# Nanobody mutations against 3,4-dihydroxy-2-butanone 4-phosphate synthase

The target is an archaeal 3,4-dihydroxy-2-butanone 4-phosphate synthase.

Target sequence: MSDRPSTILSDAVLSLRQGRFVLIHDFDRRENETDMVIVAQHVTPDHVRAMRKDAGGLICVAIRFDIADKLGLPYMPDILKLASKEYPNLSELINSQASYGRSAFSISVNHRETFTGITDIDRATTIREIAKLCNLAMKGLDGVKDRFAKSFRSPGHVQLLIASEGLISERNGHTELSVYLAQLAGLIPVTVICEMLDDETHKSLLTPSAKEYAKKHHMPFVDGHDIESYFRAHMKGLV

Starting nanobody, numbered sequentially along the chain: QVQLVESGGGLVQPGRSLRLSCAASGYTIDNLAMAWYRQAPGKQRELVASIFPGDYTQYADSVKGRFTISRDNGKNTVYLQMNSLKPEDTAVYYCNVLVFDYWGQGTQVTVSS

Predicted complex (target, then binder):
Amino acid sequence: MSDRPSTILSDAVLSLRQGRFVLIHDFDRRENETDMVIVAQHVTPDHVRAMRKDAGGLICVAIRFDIADKLGLPYMPDILKLASKEYPNLSELINSQASYGRSAFSISVNHRETFTGITDIDRATTIREIAKLCNLAMKGLDGVKDRFAKSFRSPGHVQLLIASEGLISERNGHTELSVYLAQLAGLIPVTVICEMLDDETHKSLLTPSAKEYAKKHHMPFVDGHDIESYFRAHMKGLV
Amino acid sequence: QVQLVESGGGLVQPGRSLRLSCAASGYTIDNLAMAWYRQAPGKQRELVASIFPGDYTQYADSVKGRFTISRDNGKNTVYLQMNSLKPEDTAVYYCNVLVFDYWGQGTQVTVSS
Repeated sequence: MSDRPSTILSDAVLSLRQGRFVLIHDFDRRENETDMVIVAQHVTPDHVRAMRKDAGGLICVAIRFDIADKLGLPYMPDILKLASKEYPNLSELINSQASYGRSAFSISVNHRETFTGITDIDRATTIREIAKLCNLAMKGLDGVKDRFAKSFRSPGHVQLLIASEGLISERNGHTELSVYLAQLAGLIPVTVICEMLDDETHKSLLTPSAKEYAKKHHMPFVDGHDIESYFRAHMKGLV
Repeated sequence: QVQLVESGGGLVQPGRSLRLSCAASGYTIDNLAMAWYRQAPGKQRELVASIFPGDYTQYADSVKGRFTISRDNGKNTVYLQMNSLKPEDTAVYYCNVLVFDYWGQGTQVTVSS
């Protein structure tokens, strides 16, 4: 056993396994944003509060493609396309896709046991119940589509995202980056991501400030280049 | 302390099959991301197959359709079923827990007439 490639992702994977946050910056040429990231199976109301107070973006649940498919989750543009048969103006909305590529957005949901759906407790409940159902789907439980339909309502206050089937090889958004990390960690590949915003500028929190936050709170900070480099090295056996 | 032990290698004729095992001790490998790599003398190590949570698998193009990675959580073991072996499959095969630098000693597979 001579020299081993050190893995730059080990701290992030260990943090996720311990139910703690990781910060993920995508790429300067993409959104150039840092998200607070945690695995959905470990989310508590305190985690939702931390994302609400310290990130301030949209709290989304990212789901690996095969699991989303088993739940029968559609992409939102596809839903709007069908609806445009009755509401023709919606066709123009789906023609104006974001310049940064195709949206990963699916539907938004609340778990039926929540009250308003928006509180830290209610969103944590919705997120944990999504992770539980996704775990059952991953294990091959029959009837997961029906369970999903009977357990949740839509629309809701937790936005679901569908990671591209090729993950890093197809897309490099926080959706794919976070799901890839969760599966490297051996966790249910369902993550919660929330954009970090700057209270002073009203814009995305800049990378130096996100790194300061990570250091202050003892959270790993991972760049999208680090994740992509590990993925490519793994595929080539250079790890 | 984590240990991975590969076994099941050997000398076989082209067209035959082998099943490699990677037994882990020191922790449970249930759902961890694992991979098989191989290295022939004088060549770079290359990925053969990987397995992720939910038995989600990926394969190198050179082995697709011939090799199958699987796991048995009850035995804390990952397998590589290698069918239709070719001389170019000759290598030392290693299992690895992804992201962590945990490697086994390797097991030699030699495919020749």

All structures and outcomes here come from computational prediction, not from laboratory measurement.

## CDR1 and CDR2

The first design changes L to E at position 32 and A to P at position 33, and the pair is computed to be unfavorable. Binder L32 only grazes target R17, whereas E32 forms a salt bridge with it. Binder P33 keeps the alanine's contact with target L184 and adds G186. Among changes farther away, framework Y37 loses its packing against target G237 and V239. Neither mutation can be blamed separately, and the starting design remains the running best.

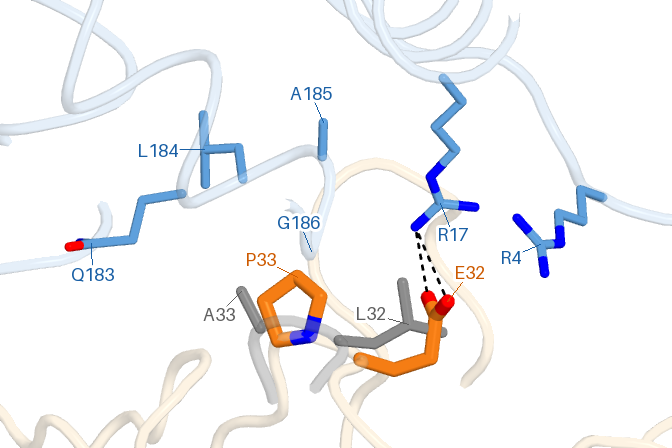
L to E at position 32 and A to P at position 33 near target R17, L184 and G186, with old side chains gray, new ones orange and target residues blue. Dashes in these pictures mark polar contacts in a single prediction; a bond that most other predictions lack is treated as absent in the text.

Changing S to N at position 50 is also computed to be unfavorable. The serine brushes target H234, and the larger asparagine makes only marginal contact with H234 and M235. Elsewhere, binder Y27 gains a hydrogen bond to target R17, while binder Y56 loses one to the backbone of target E165. These exchanges do not clearly explain the result.

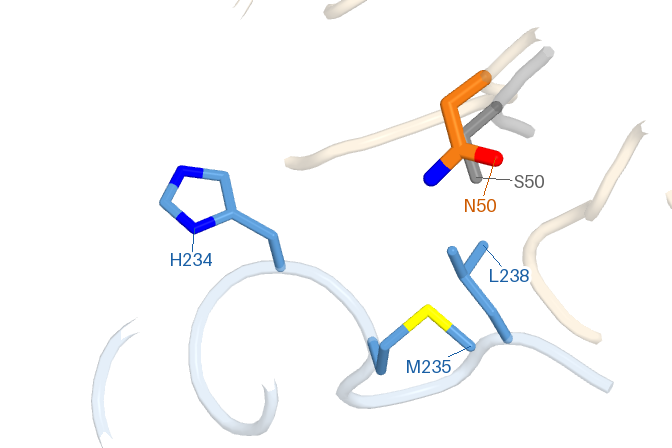
S to N at position 50, beside target H234, M235 and L238.

The next mutation, G to S at position 54, is computed to be strongly unfavorable. The glycine sits at the edge of contact with target R64 and M138. The serine design cannot be placed reliably on the target, so there are no new contacts from which to read a cause.

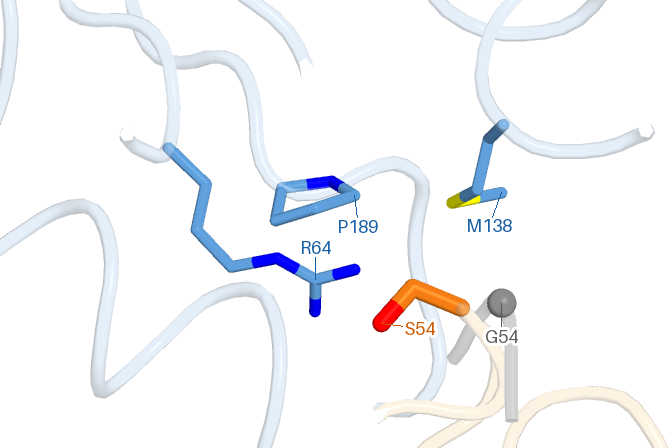
G to S at position 54, laid onto the earlier pose near target R64, M138 and P189.

## CDR3 and the CDR2 loop

Together, Y to Q at position 56 and V to L at position 99 are computed to be unfavorable. Binder Q56 still rests against target R64 but lacks the tyrosine's contacts with target D66 and E165. In CDR3, L99 stays among target L9, V13, L184 and Y230, yet the hydrogen bonds from the V99 backbone to target T7 and Y230 disappear. The longer leucine may displace that backbone, although either mutation could account for the outcome.

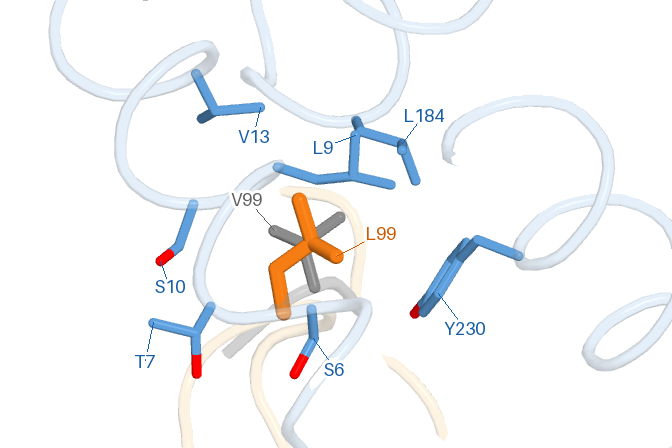
V to L at position 99, among target T7, L9, V13, L184 and Y230.

With F to Y at position 100, the design is computed to be roughly neutral. Binder F100 lies against S10, V13 and L14 on a target helix, whereas Y100 contacts target P5 in the preceding loop. The new packing may compensate for the old. The running best keeps its phenylalanine.

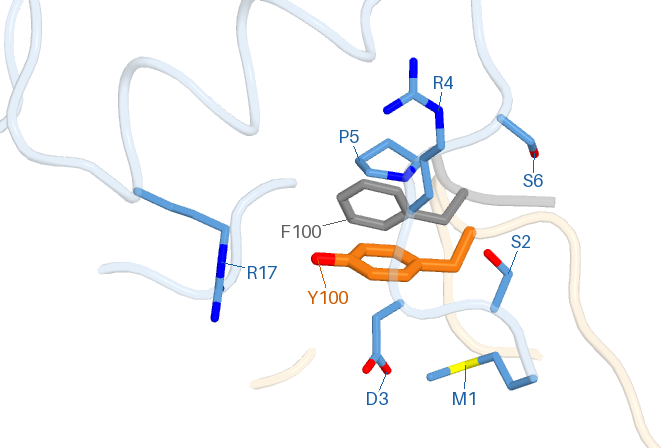
F to Y at position 100, with target R4, P5, S6 and R17.

A change of G to P at position 54 is computed to be strongly unfavorable. Whereas the glycine lightly touches target R64 and M138, the proline design yields no trustworthy pose. Both serine and proline are poorly tolerated in this version of CDR2, but the contacts do not show why.

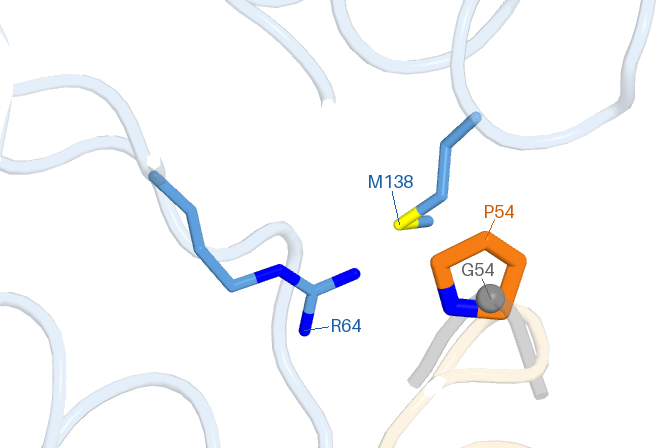
G to P at position 54, laid onto the earlier pose beside target R64 and M138.

One residue earlier, P to Y at position 53 is computed to be favorable. Binder P53 contacts target M138, Q183 and G186, and its backbone hydrogen-bonds to target R64. Y53 gives up target R64 and Q183, keeps M138 and G186, and extends to N135, L187 and I188, with a hydrogen bond to N135. Tyrosine plausibly suits this patch because its ring covers nonpolar surface while its hydroxyl can meet a polar partner. This design becomes the running best.

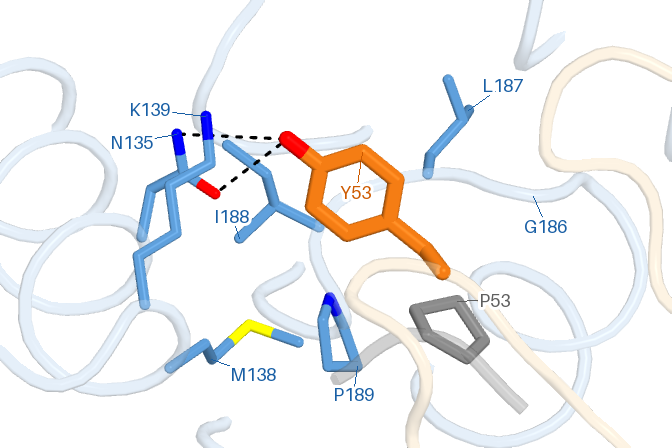
P to Y at position 53, against target N135, M138, G186, L187 and I188.

## Around target L184 and the adjoining loop

With Y53 carried forward, L to R at position 98 is computed to be strongly unfavorable. Binder L98 packs against target L184 and H234. The arginine retains target H234 and gains a backbone hydrogen bond to target Y230, but loses L184. Framework contacts near the target's C terminus also rearrange. A likely reading is that a long, charged side chain is a poor substitute where leucine meets leucine.

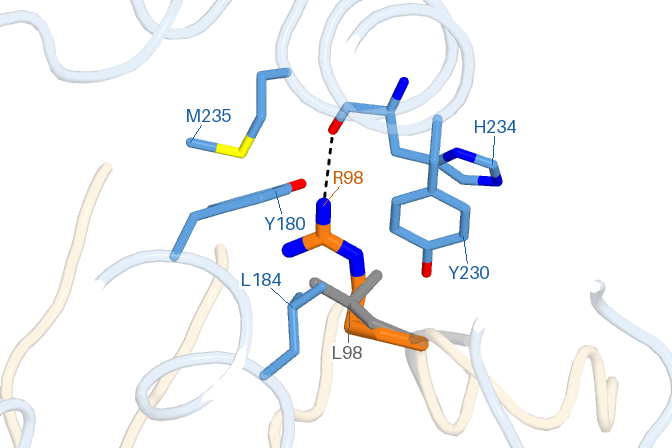
L to R at position 98, near target L184, Y230 and H234.

Mutating A to D at position 33 is likewise computed to be strongly unfavorable. The alanine sits against target L184, which the aspartate hardly reaches. The whole pose shifts, and framework Y37 loses its hydrogen bond to target H234 along with its packing on G237 and V239. Burying a carboxylate beside a hydrophobic residue is costly, which may be why the binder moves.

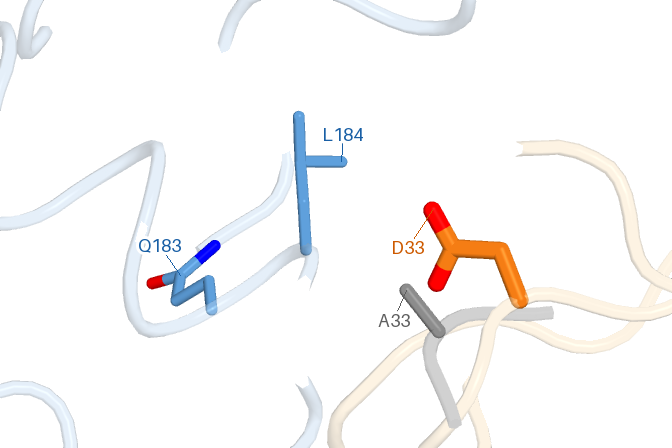
A to D at position 33, beside target Q183 and L184.

The design with Y to M at position 53 is computed to be strongly unfavorable. Methionine preserves the hydrophobic contacts with target M138, L187 and I188, but loses G186 and all contact with N135, including the hydrogen bond. Hydrophobicity alone therefore seems insufficient, although this comparison cannot separate the value of the ring from that of its hydroxyl. Y53 stays.

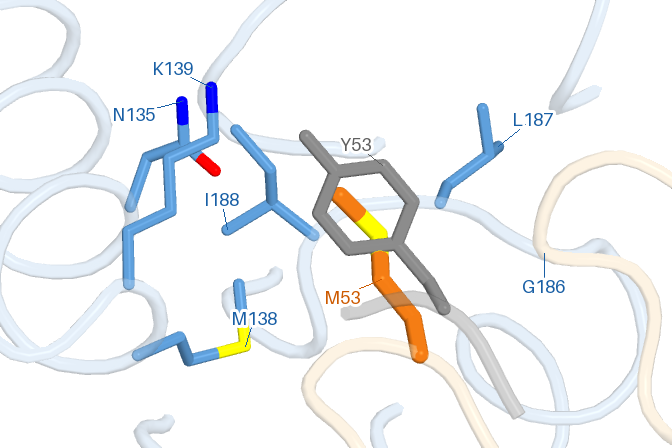
Y to M at position 53, among target N135, M138, L187 and I188.

## Where CDR1 and CDR2 meet polar residues

Combining L to E at position 32 with F to Y at position 52 is computed to be favorable. Binder E32 replaces the leucine's packing against target R17 with a salt bridge. Binder Y52 keeps the phenylalanine's contact with target Q183 and adds a hydrogen bond to target H234. Each mutation supplies a complementary polar group, and both enter the running best without either earning separate credit.

E32 also appears in the unfavorable first design. That casts suspicion on P33, but the two designs differ at positions 52 and 53 as well.

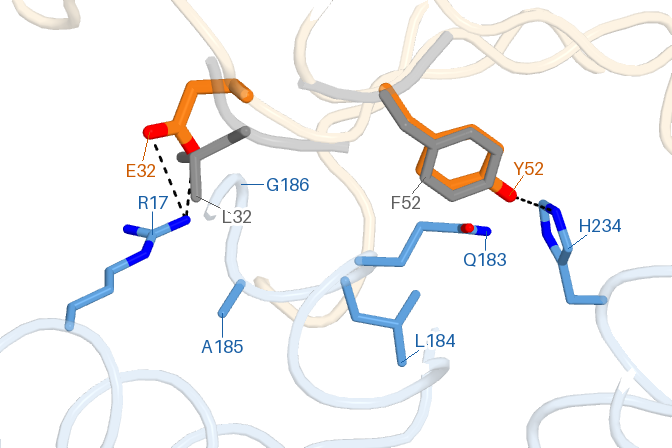
L to E at position 32 and F to Y at position 52, with target R17, Q183 and H234.

Against this running best, Y to L at position 56 is computed to be strongly unfavorable. The tyrosine spans target R64 and Q183, while leucine contacts only R64, as glutamine does in the earlier paired design. The position appears to benefit from a broad ring that can lie against the arginine and still reach its neighbors.

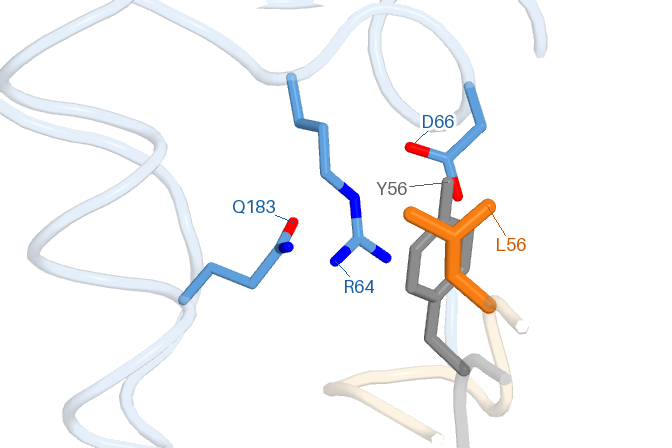
Y to L at position 56, near target R64, D66 and Q183.

The mutation G to V at position 54 is computed to be about neutral. Glycine only brushes target M138, whereas valine packs against target M138 and K139 without a clear benefit, so G54 is retained. Evidently glycine is not always required here. The serine and proline designs have P53 next door and this one has Y53, so tolerance may depend on the surrounding loop.

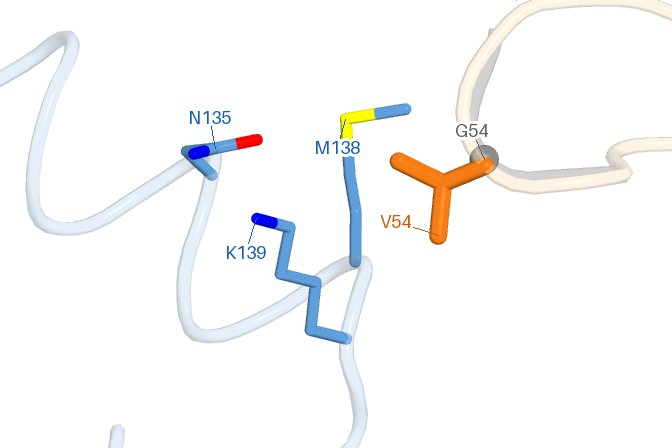
G to V at position 54, beside target N135, M138 and K139.

## CDR3 at the target's N terminus

Changing F to G at position 100 is computed to be unfavorable. In the running best, the ring covers target S10, V13, L14 and R17. Glycine gives up that helical surface and merely grazes target R4. Read alongside the neutral tyrosine design, this suggests that the position benefits from a large side chain able to pack somewhere nearby.

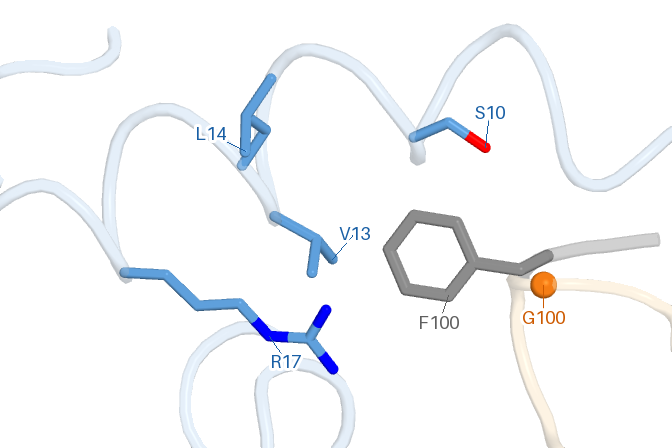
F to G at position 100, facing target S10, V13, L14 and R17.

At the adjacent residue, D to G at position 101 is computed to be favorable. Binder D101 packs against target R4 and forms a salt bridge with it, while G101 has only a glancing contact with target P5. The contacts do not explain the gain. Glycine might let CDR3 settle with less strain, but that is conjecture. The mutation is kept.

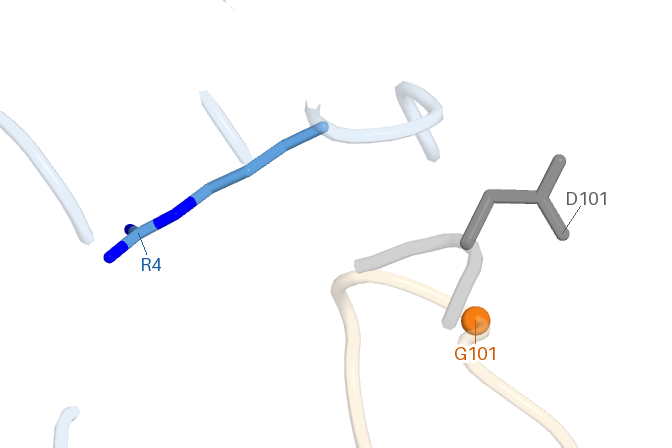
D to G at position 101, beside target R4.

## What this target wants from a binder

The best design overall carries E32, Y52, Y53 and G101, a combination computed to be strongly favorable relative to the start.

Final sequence: QVQLVESGGGLVQPGRSLRLSCAASGYTIDNEAMAWYRQAPGKQRELVASIYYGDYTQYADSVKGRFTISRDNGKNTVYLQMNSLKPEDTAVYYCNVLVFGYWGQGTQVTVSS

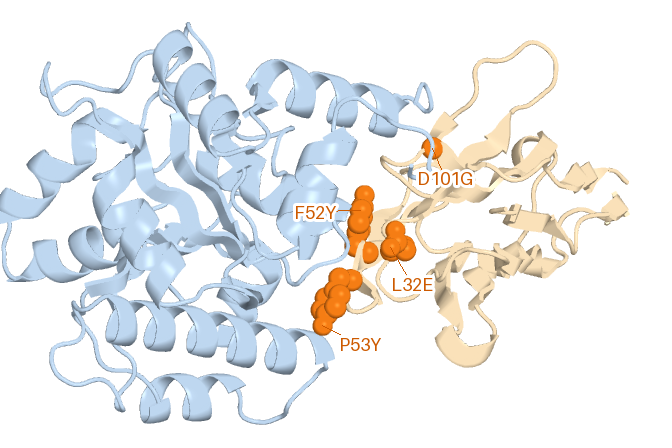
The final complex, with the target pale blue, the binder pale orange and side chains that differ from the start as orange spheres.

The predictions favor a nonpolar center. Binder A33, L98 and V99 all meet target L184, and the V99 backbone hydrogen-bonds to target T7 and Y230. Beside them, position 100 does better with an aromatic side chain than with glycine. The framework also takes part, with Y37, R45 and L47 engaging the target's C-terminal stretch.

In CDR2, the predictions favor tyrosine at position 53, where it joins hydrophobic packing to a hydrogen bond with target N135, and at position 56, against target R64. An acidic residue at 32 facing target R17 and a tyrosine at 52 against target Q183 are supported only as a pair. The salt bridge persists in the final model, but the hydrogen bond from binder Y52 to target H234 does not appear there.

The predictions disfavor charge beside target L184, as with binder D33 or R98, and the loss of rings at positions 53, 56 and 100. Serine remains preferable to asparagine at 50, and glycine is the safest choice tried at 54. At position 101 they favor glycine over aspartate, so a modelled salt bridge is not by itself a reason to keep a residue.